Minibinder substitutions against a DUF1844 domain-containing protein

The site on this DUF1844 domain-containing protein, from an Armatimonadota bacterium, mixes methionines, leucines and a tryptophan with glutamines and acidic residues. A binder has to cover the nonpolar patches while still giving their polar neighbours hydrogen-bond partners.

Target sequence: MANEQQARPADVNEILMEMTQLMATMAWQKMGLQPDMATGQIHKDVQQAKTAVDVAAALAGFLEPQLDDDDRRQLRNMVSDLRINYVQQAGEGR

Starting design, a helical minibinder of 87 residues: SSLYLRFMRPQQEAGNLAQELQKIGDDEEAEKIIDRVHKLIKILRKLLAEAREEGDEKLEEKIEELIEAFRKLAKEARERLKKVRSQ

The predicted pose of the binder on its target:
Amino acid sequence: MANEQQARPADVNEILMEMTQLMATMAWQKMGLQPDMATGQIHKDVQQAKTAVDVAAALAGFLEPQLDDDDRRQLRNMVSDLRINYVQQAGEGR
Amino acid sequence: SSLYLRFMRPQQEAGNLAQELQKIGDDEEAEKIIDRVHKLIKILRKLLAEAREEGDEKLEEKIEELIEAFRKLAKEARERLKKVRSQ
């Protein structure tokens, strides 16, 4: 029979954290500031970066009420840095 | 727990360092970036050990990918040093 006695339903808040982390990863990669995870090369795309930043910020907004003060501050700092770096990378226009 | 949140911190720093590297003007700045990369890889190795203990293979892969991204960043910083010194 089943060997996993600790199996249980997925927790929405755990998934929300994973989704936020994934979108932040996509944002850094699409800004050209981290290598693309599929190719290992830089593939800057500021339009996709904007989408990833906006989605990461929205997801973070749903996550924040569930975090303690220190973690909430850390998440806000990460979103702020995503936005700052996006503006810099999109401002290059190149 | 919030290993994913703890992962986002060095990932944020990797992005900031990559952006700083685009603006390097001298050897001291590049050496500082390389030093920070090495310190952040040590933090990531500790997080990797925790992810392995929890059996979170998805997070393990993400941490390993970020360590490799840091290695590439350090390599790029060293290459920038050679160009600055040569030209």

All structures and outcomes here come from comparing computed models, and none is measured. Each variant is made from the running best, initially the starting design. Substituted residues belong to the binder, and the residues they contact belong to the target.

Variant 1 is Y4R+Q11S+G15S+K72Q. In helix 1, Y4 packs on M17, E18 and Q21, Q11 hydrogen-bonds to T25 and Q34 and lies against W28, and G15 grazes W28, L33, Q34 and N85. K72, in helix 3, bonds to the G40 backbone. The predicted binding outcome, against the starting design, is a large loss. No reliable pose emerges, so the damage cannot be traced to one substitution.

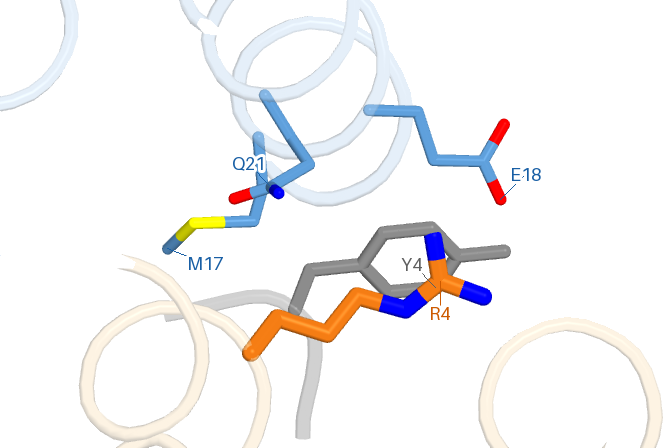
Y4R beside target M17, E18 and Q21, with the old side chain gray, the new one orange and target residues blue. The close-ups each come from a single predicted structure, whose polar contacts are dashed; the text goes by what most predictions agree on, which may be fewer bonds.

Variant 2 is Y4R+R36K+E65N. Y4 covers M17, E18 and Q21, R36 in helix 2 has no steady contact, and E65 in helix 3 brushes M37. If these substitutions are made, the binder is expected to bind worse. R4 adds a salt bridge to E18 and hydrogen bonds to Q21, but binder L5 and K62 lose their bonds to target Q74 and Q21. An exposed ion pair may be poor compensation for an aromatic ring.

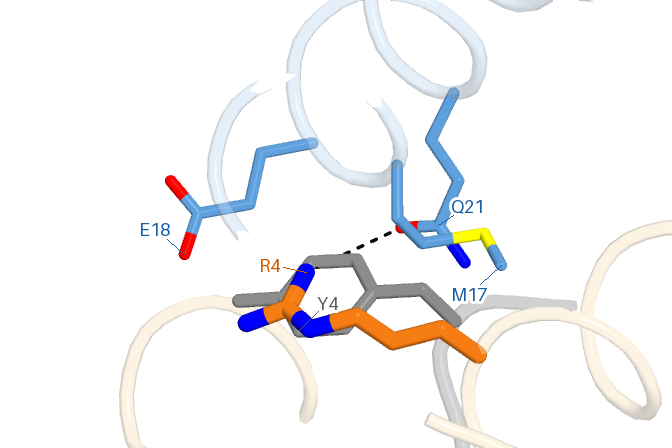
Y4R with target M17, E18 and Q21.

Variant 3 is Q12R+Q19A+K72Q. Q12 lies on W28 and M78 and hydrogen-bonds to D81, Q19 touches L33 and bonds to Q88, and K72 bonds to G40. With these in place, the binder is predicted to bind more tightly, and this becomes the running best. R12 keeps the packing, reaches N77 and forms a salt bridge with D81, while A19 still meets L33. Arginine's long stem and charged tip plausibly suit this patch well enough to outweigh the lost bonds, including those to Q88 and G40.

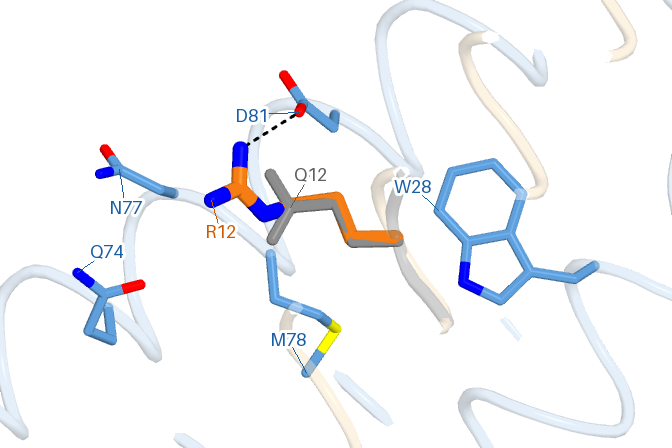
Q12R with target W28, Q74, N77, M78 and D81.

Variant 4 is G15F+Q22Y+E65F. G15 sits close to W28, L33 and Q34, Q22 hydrogen-bonds to Q89, and E65 skims M37. The model suggests that this combination severely hinders recognition of the target. The complex has no dependable pose. One possibility is that a ring cannot fit where glycine lets helix 1 approach the target.

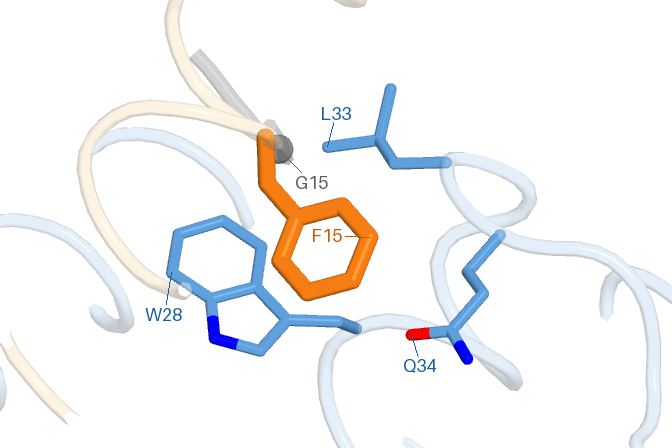
G15F with target W28, L33 and Q34.

Variant 5 is A18G+K62E+L66F. A18 rests on L33, while in helix 3 K62 hydrogen-bonds to Q21 and L66 lightly meets Q34. Toward the target, this variant is the weaker binder in prediction. E62 bonds to Q21 and T25 and F66 packs on Q34, but G18 nearly loses L33 and binder L5 leaves target L75. Lost nonpolar contact and glycine's low helix propensity may outweigh the additions.

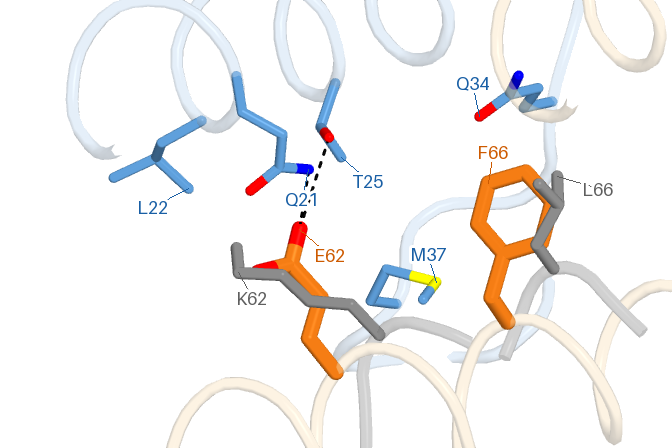
K62E and L66F with target Q21, L22, T25, Q34 and M37.

Variant 6 is A19S+K62R+A69G. A19 contacts L33, K62 bonds to Q21, and A69 in helix 3 sits on P35. The computed consequence is that binding worsens. S19 keeps L33, but R62 trades Q21 for packing on L22, and G69 hardly reaches P35. As in variant 5, removing an alanine methyl from a nonpolar contact may contribute.

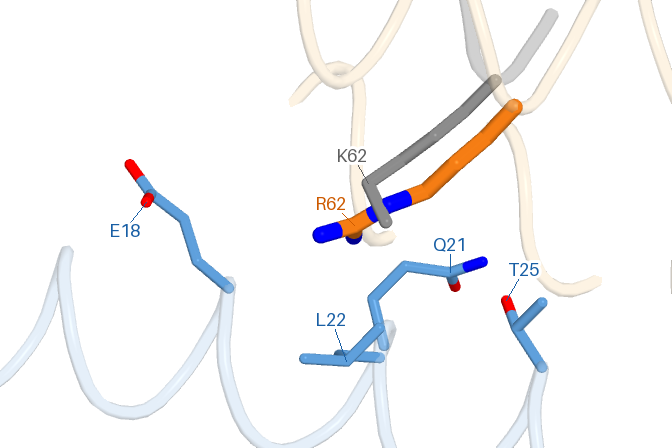
K62R with target E18, Q21, L22 and T25.

Variant 7 is M8T+G15R+A18V+Q72L. M8 in helix 1 packs on T20 and Q21, G15 is near W28, L33 and Q34, A18 meets L33, and Q72 grazes P35. Compared with the running best, the predicted result is a large loss. The model cannot place the binder with confidence. Crowding at positions 15 and 18 is plausible, as is helix strain from two beta-branched residues.

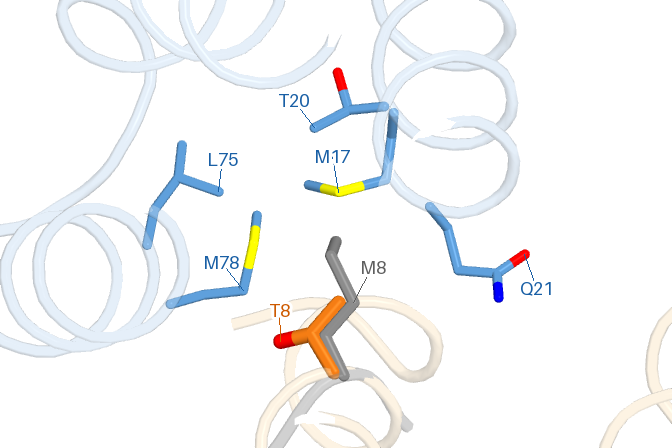
M8T, laid onto the earlier design's pose, with target M17, T20, Q21, L75 and M78.

Variant 8 is Y4N+G15Q+K23Y. Y4 lies over M17, E18 and Q21, G15 faces W28, L33 and Q34, and K23 just reaches Q88. With these changes, the binder is expected to bind far worse. No trustworthy pose results. Serine, phenylalanine, arginine and glutamine at 15 all accompany large predicted losses, which suggests a lack of room, although none is tested alone.

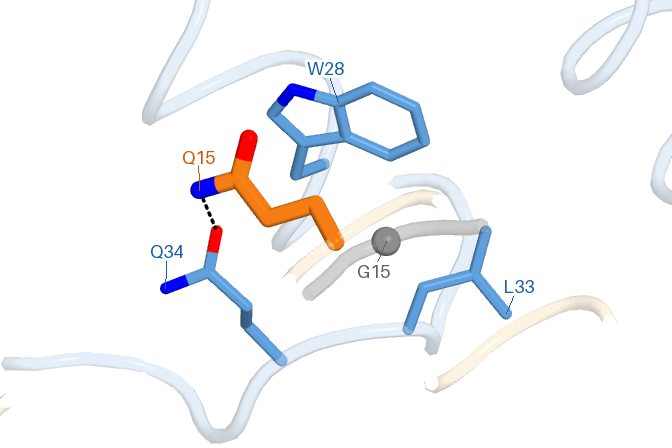
G15Q with target W28, L33 and Q34.

Variant 9 is S2F+M8L+Q11E. S2, in the N-terminal loop, touches M17, M8 packs on T20 and Q21, and Q11 bonds to T25 and Q34 beside W28. Once they are made, the modelled binder holds the target much more loosely. Its placement is uncertain, so contacts offer no explanation. Even the conservative-looking changes at 8 and 11 could disturb a close fit.

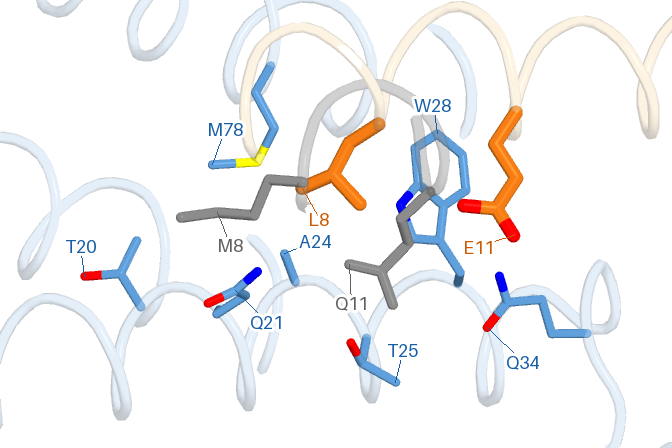
M8L and Q11E with target T20, Q21, A24, T25, W28, Q34 and M78.

Variant 10 is L5Q+R12M+A19M. L5 in helix 1 packs on M17, D71 and L75, R12 pairs with D81, and A19 meets L33. The model indicates that recognition of the target suffers greatly. It finds no convincing pose. Methionine cannot bond to D81 as arginine or glutamine does, and Q5 puts an amide on a largely nonpolar patch, so either could be responsible.

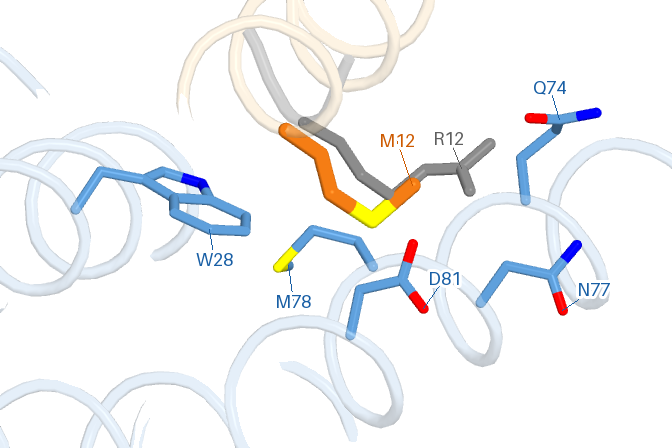
R12M, laid onto the earlier design's pose, with target W28, Q74, N77, M78 and D81.

Variant 11 is L5Q+R9Y+A14P. L5 sits on M17, D71 and L75, R9 brushes Q74, and A14 lightly touches L33 and Q34. This variant is predicted to be much the weaker binder. No settled pose is found. Besides the loss of leucine, proline removes a backbone hydrogen bond within helix 1 and probably distorts the main binding element.

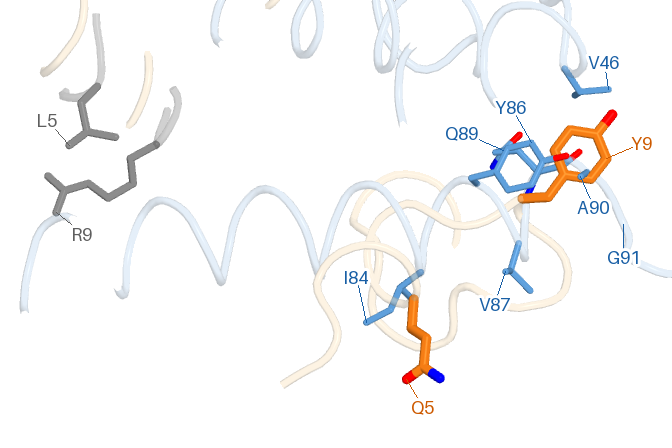
L5Q and R9Y, laid onto the earlier design's pose, with target V46, I84, Y86, V87, Q89, A90 and G91.

Variant 12 is S2H+Y4V+L5K+A14F. S2, Y4 and L5 all touch M17, with Y4 also on E18 and Q21 and L5 on D71 and L75, while A14 skims L33 and Q34. Computed binding worsens sharply. K5 gains a salt bridge to D71 and F14 packs on Q34 and P35, but H2 loses contact, V4 keeps only M17 and K5 misses L75. As in variant 2, a new ion pair apparently fails to repay the loss of the original side chains.

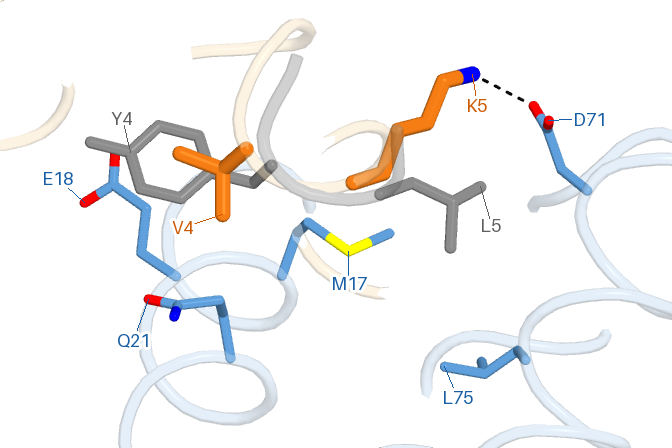
L5K and Y4V with target M17, E18, Q21, D71 and L75.

Variant 13 is L5H+Q11N+A18F+A69M. L5 lies on M17, D71 and L75, Q11 bonds to T25 and Q34, A18 meets L33 and A69 meets P35. The predicted outcome relative to the running best is a heavy loss. The pose is unresolved. Large side chains replacing both alanines may hold the binder away from the target loop carrying L33 and P35.

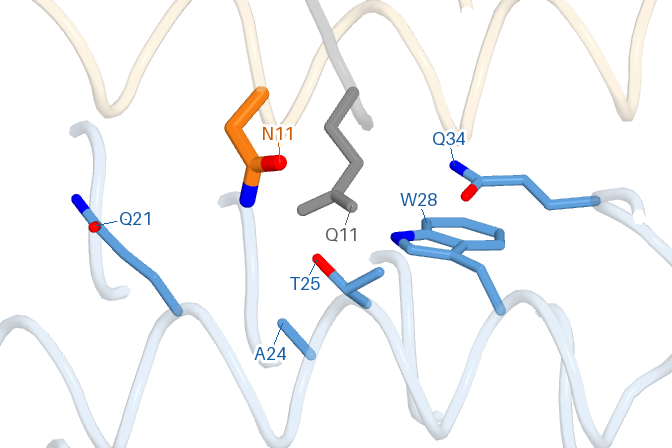
Q11N with target Q21, A24, T25, W28 and Q34.

Variant 14 is P10T+Q11D+R12Q+K62H. P10 has no steady contact, Q11 bonds to T25 and Q34 and touches W28, R12 pairs with D81, and K62 bonds to Q21. If these are made, the binder is expected to bind better, and the variant becomes the running best. D11 leaves W28 but adds a hydrogen bond to Q34, Q12 hydrogen-bonds to D81, and H62 packs on Q21. Binder M8 gains target M78, while L5 loses L75. These mixed changes explain the gain only partly, and removing proline may also steady helix 1.

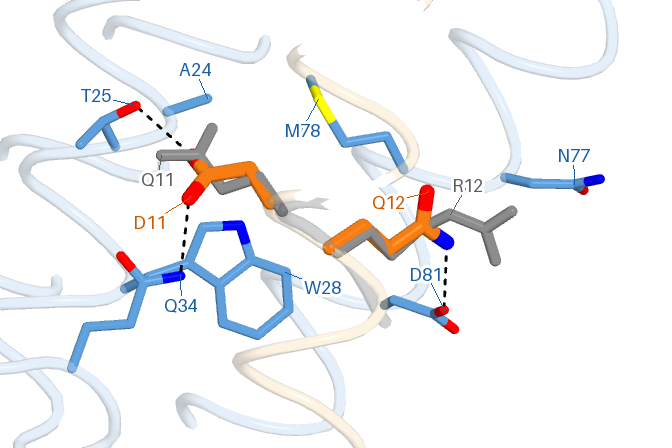
R12Q and Q11D with target A24, T25, W28, Q34, N77, M78 and D81.

Variant 15 is T10V+Q12R+E61W. Q12 hydrogen-bonds to D81 beside W28 and M78, while T10 and helix 3's E61 make no lasting contact. With this set, the binder is predicted to bind more tightly, and it is carried forward. R12 regains N77 and the D81 salt bridge, W61 and binder H62 pack on target M37, and V10 stays out of contact. The ion pair and the aromatic cover for methionine may both help.

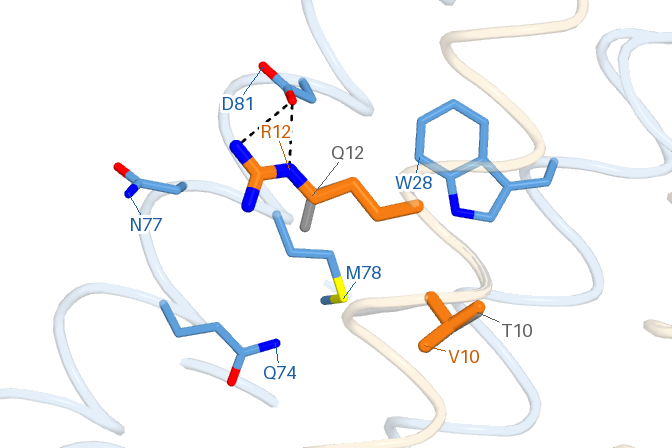
Q12R and T10V with target W28, Q74, N77, M78 and D81.

Variant 16 is L5H+A18I+K58H. L5 packs on M17 and D71, A18 rests on L33, and K58 in helix 3 grazes E18. Our model suggests that these changes strongly impair recognition of the target. It gives no credible pose. Like variant 13, this one combines a more polar residue at 5 with bulk at 18, and their effects cannot be separated.

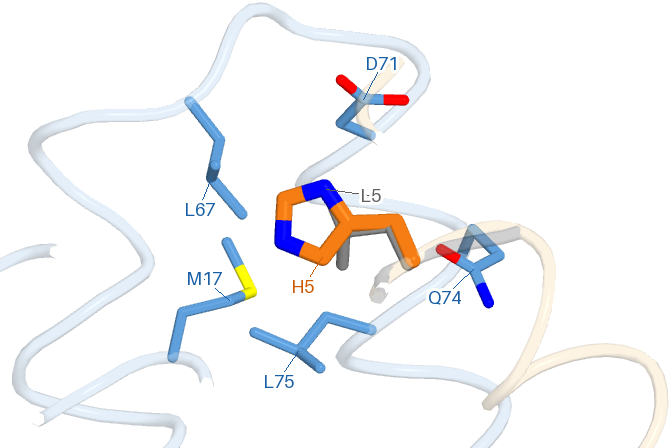
L5H, laid onto the earlier design's pose, with target M17, L67, D71, Q74 and L75.

Variant 17 is L5F+A14L+A69T. L5 contacts M17 and D71, A14 brushes L33 and Q34, and A69 sits on P35. Toward the target, this is by far the weaker binder in the model. F5 reaches L75, L14 packs on Q34 and T69 keeps P35, but the pose shifts and binder H62 loses target Q21. The added bulk seems to displace the binder, so hydrophobicity alone is probably not enough.

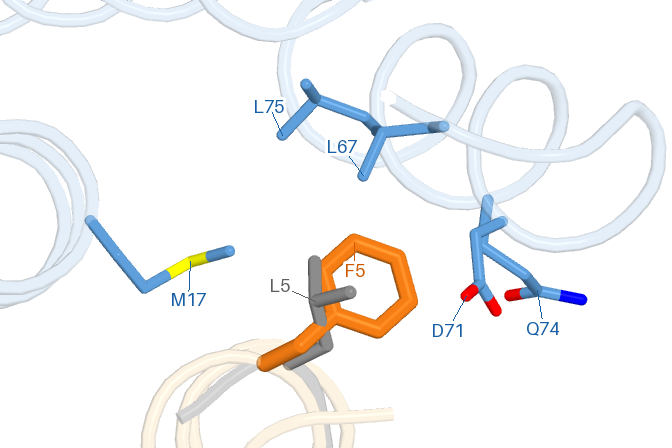
L5F with target M17, L67, D71, Q74 and L75.

Variant 18 is L5Q+F7I+M8K. L5 meets M17 and D71, F7 lies on Q21, and M8 packs on T20, Q21 and M78. Predicted binding falls steeply. No pose can be trusted. Putting an amide and a charge into this nonpolar cluster likely makes it costly to bury.

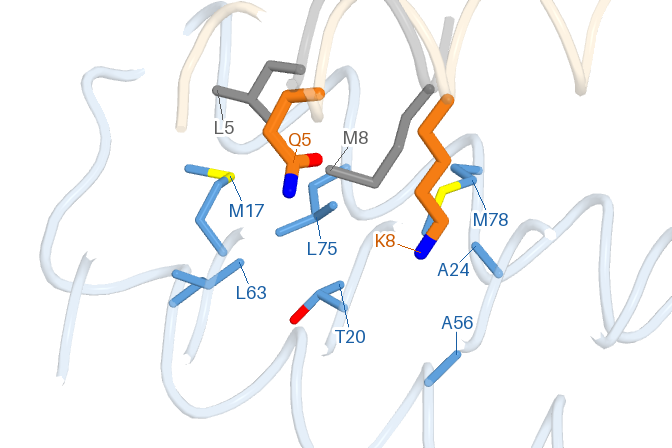
M8K and L5Q, laid onto the earlier design's pose, with target M17, T20, A24, A56, L63, L75 and M78.

The overall best is variant 15, which differs from the start by P10V+Q11D+Q12R+Q19A+E61W+K62H+K72Q. Its modelled interface is confident, and it is predicted to bind far better than the starting design.

Final design: SSLYLRFMRVDREAGNLAAELQKIGDDEEAEKIIDRVHKLIKILRKLLAEAREEGDEKLEWHIEELIEAFRQLAKEARERLKKVRSQ

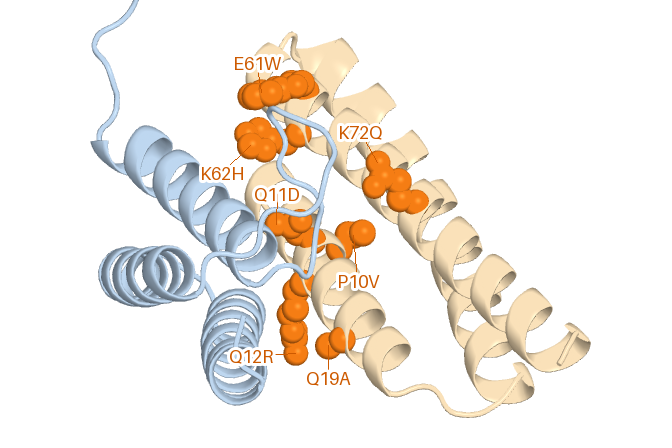
The final complex, with the target pale blue, the binder pale orange and side chains that differ from the start as orange spheres.

No substitution is tested alone, so the preferences at individual positions are inferences. The predictions favor a binder whose first helix presents Y4, L5, F7 and M8 as an aromatic and nonpolar cluster over target M17, T20, Q21 and M78. In the middle of that helix they favor hydrogen bonding, with binder D11 meeting target T25 and Q34, and binder R12 lying across target W28 and M78 to pair with D81. Glutamine is also workable at 12. Binder N16 and Q22, both retained from the start, supply amides for target D81, N85 and Q89.

Along the target's loop, the predictions favor small residues, with glycine at binder position 15, alanine at 18 and 19 against target L33, and alanine at 69 against target P35. Aromatic bulk finds room on helix 3, where binder W61 and H62 cover target M37. They weigh against any side chain at 15, added bulk or proline at 14, enlarging or removing the alanines at 18 and 69, and replacing Y4, L5 or M8, even when the replacement gains a salt bridge.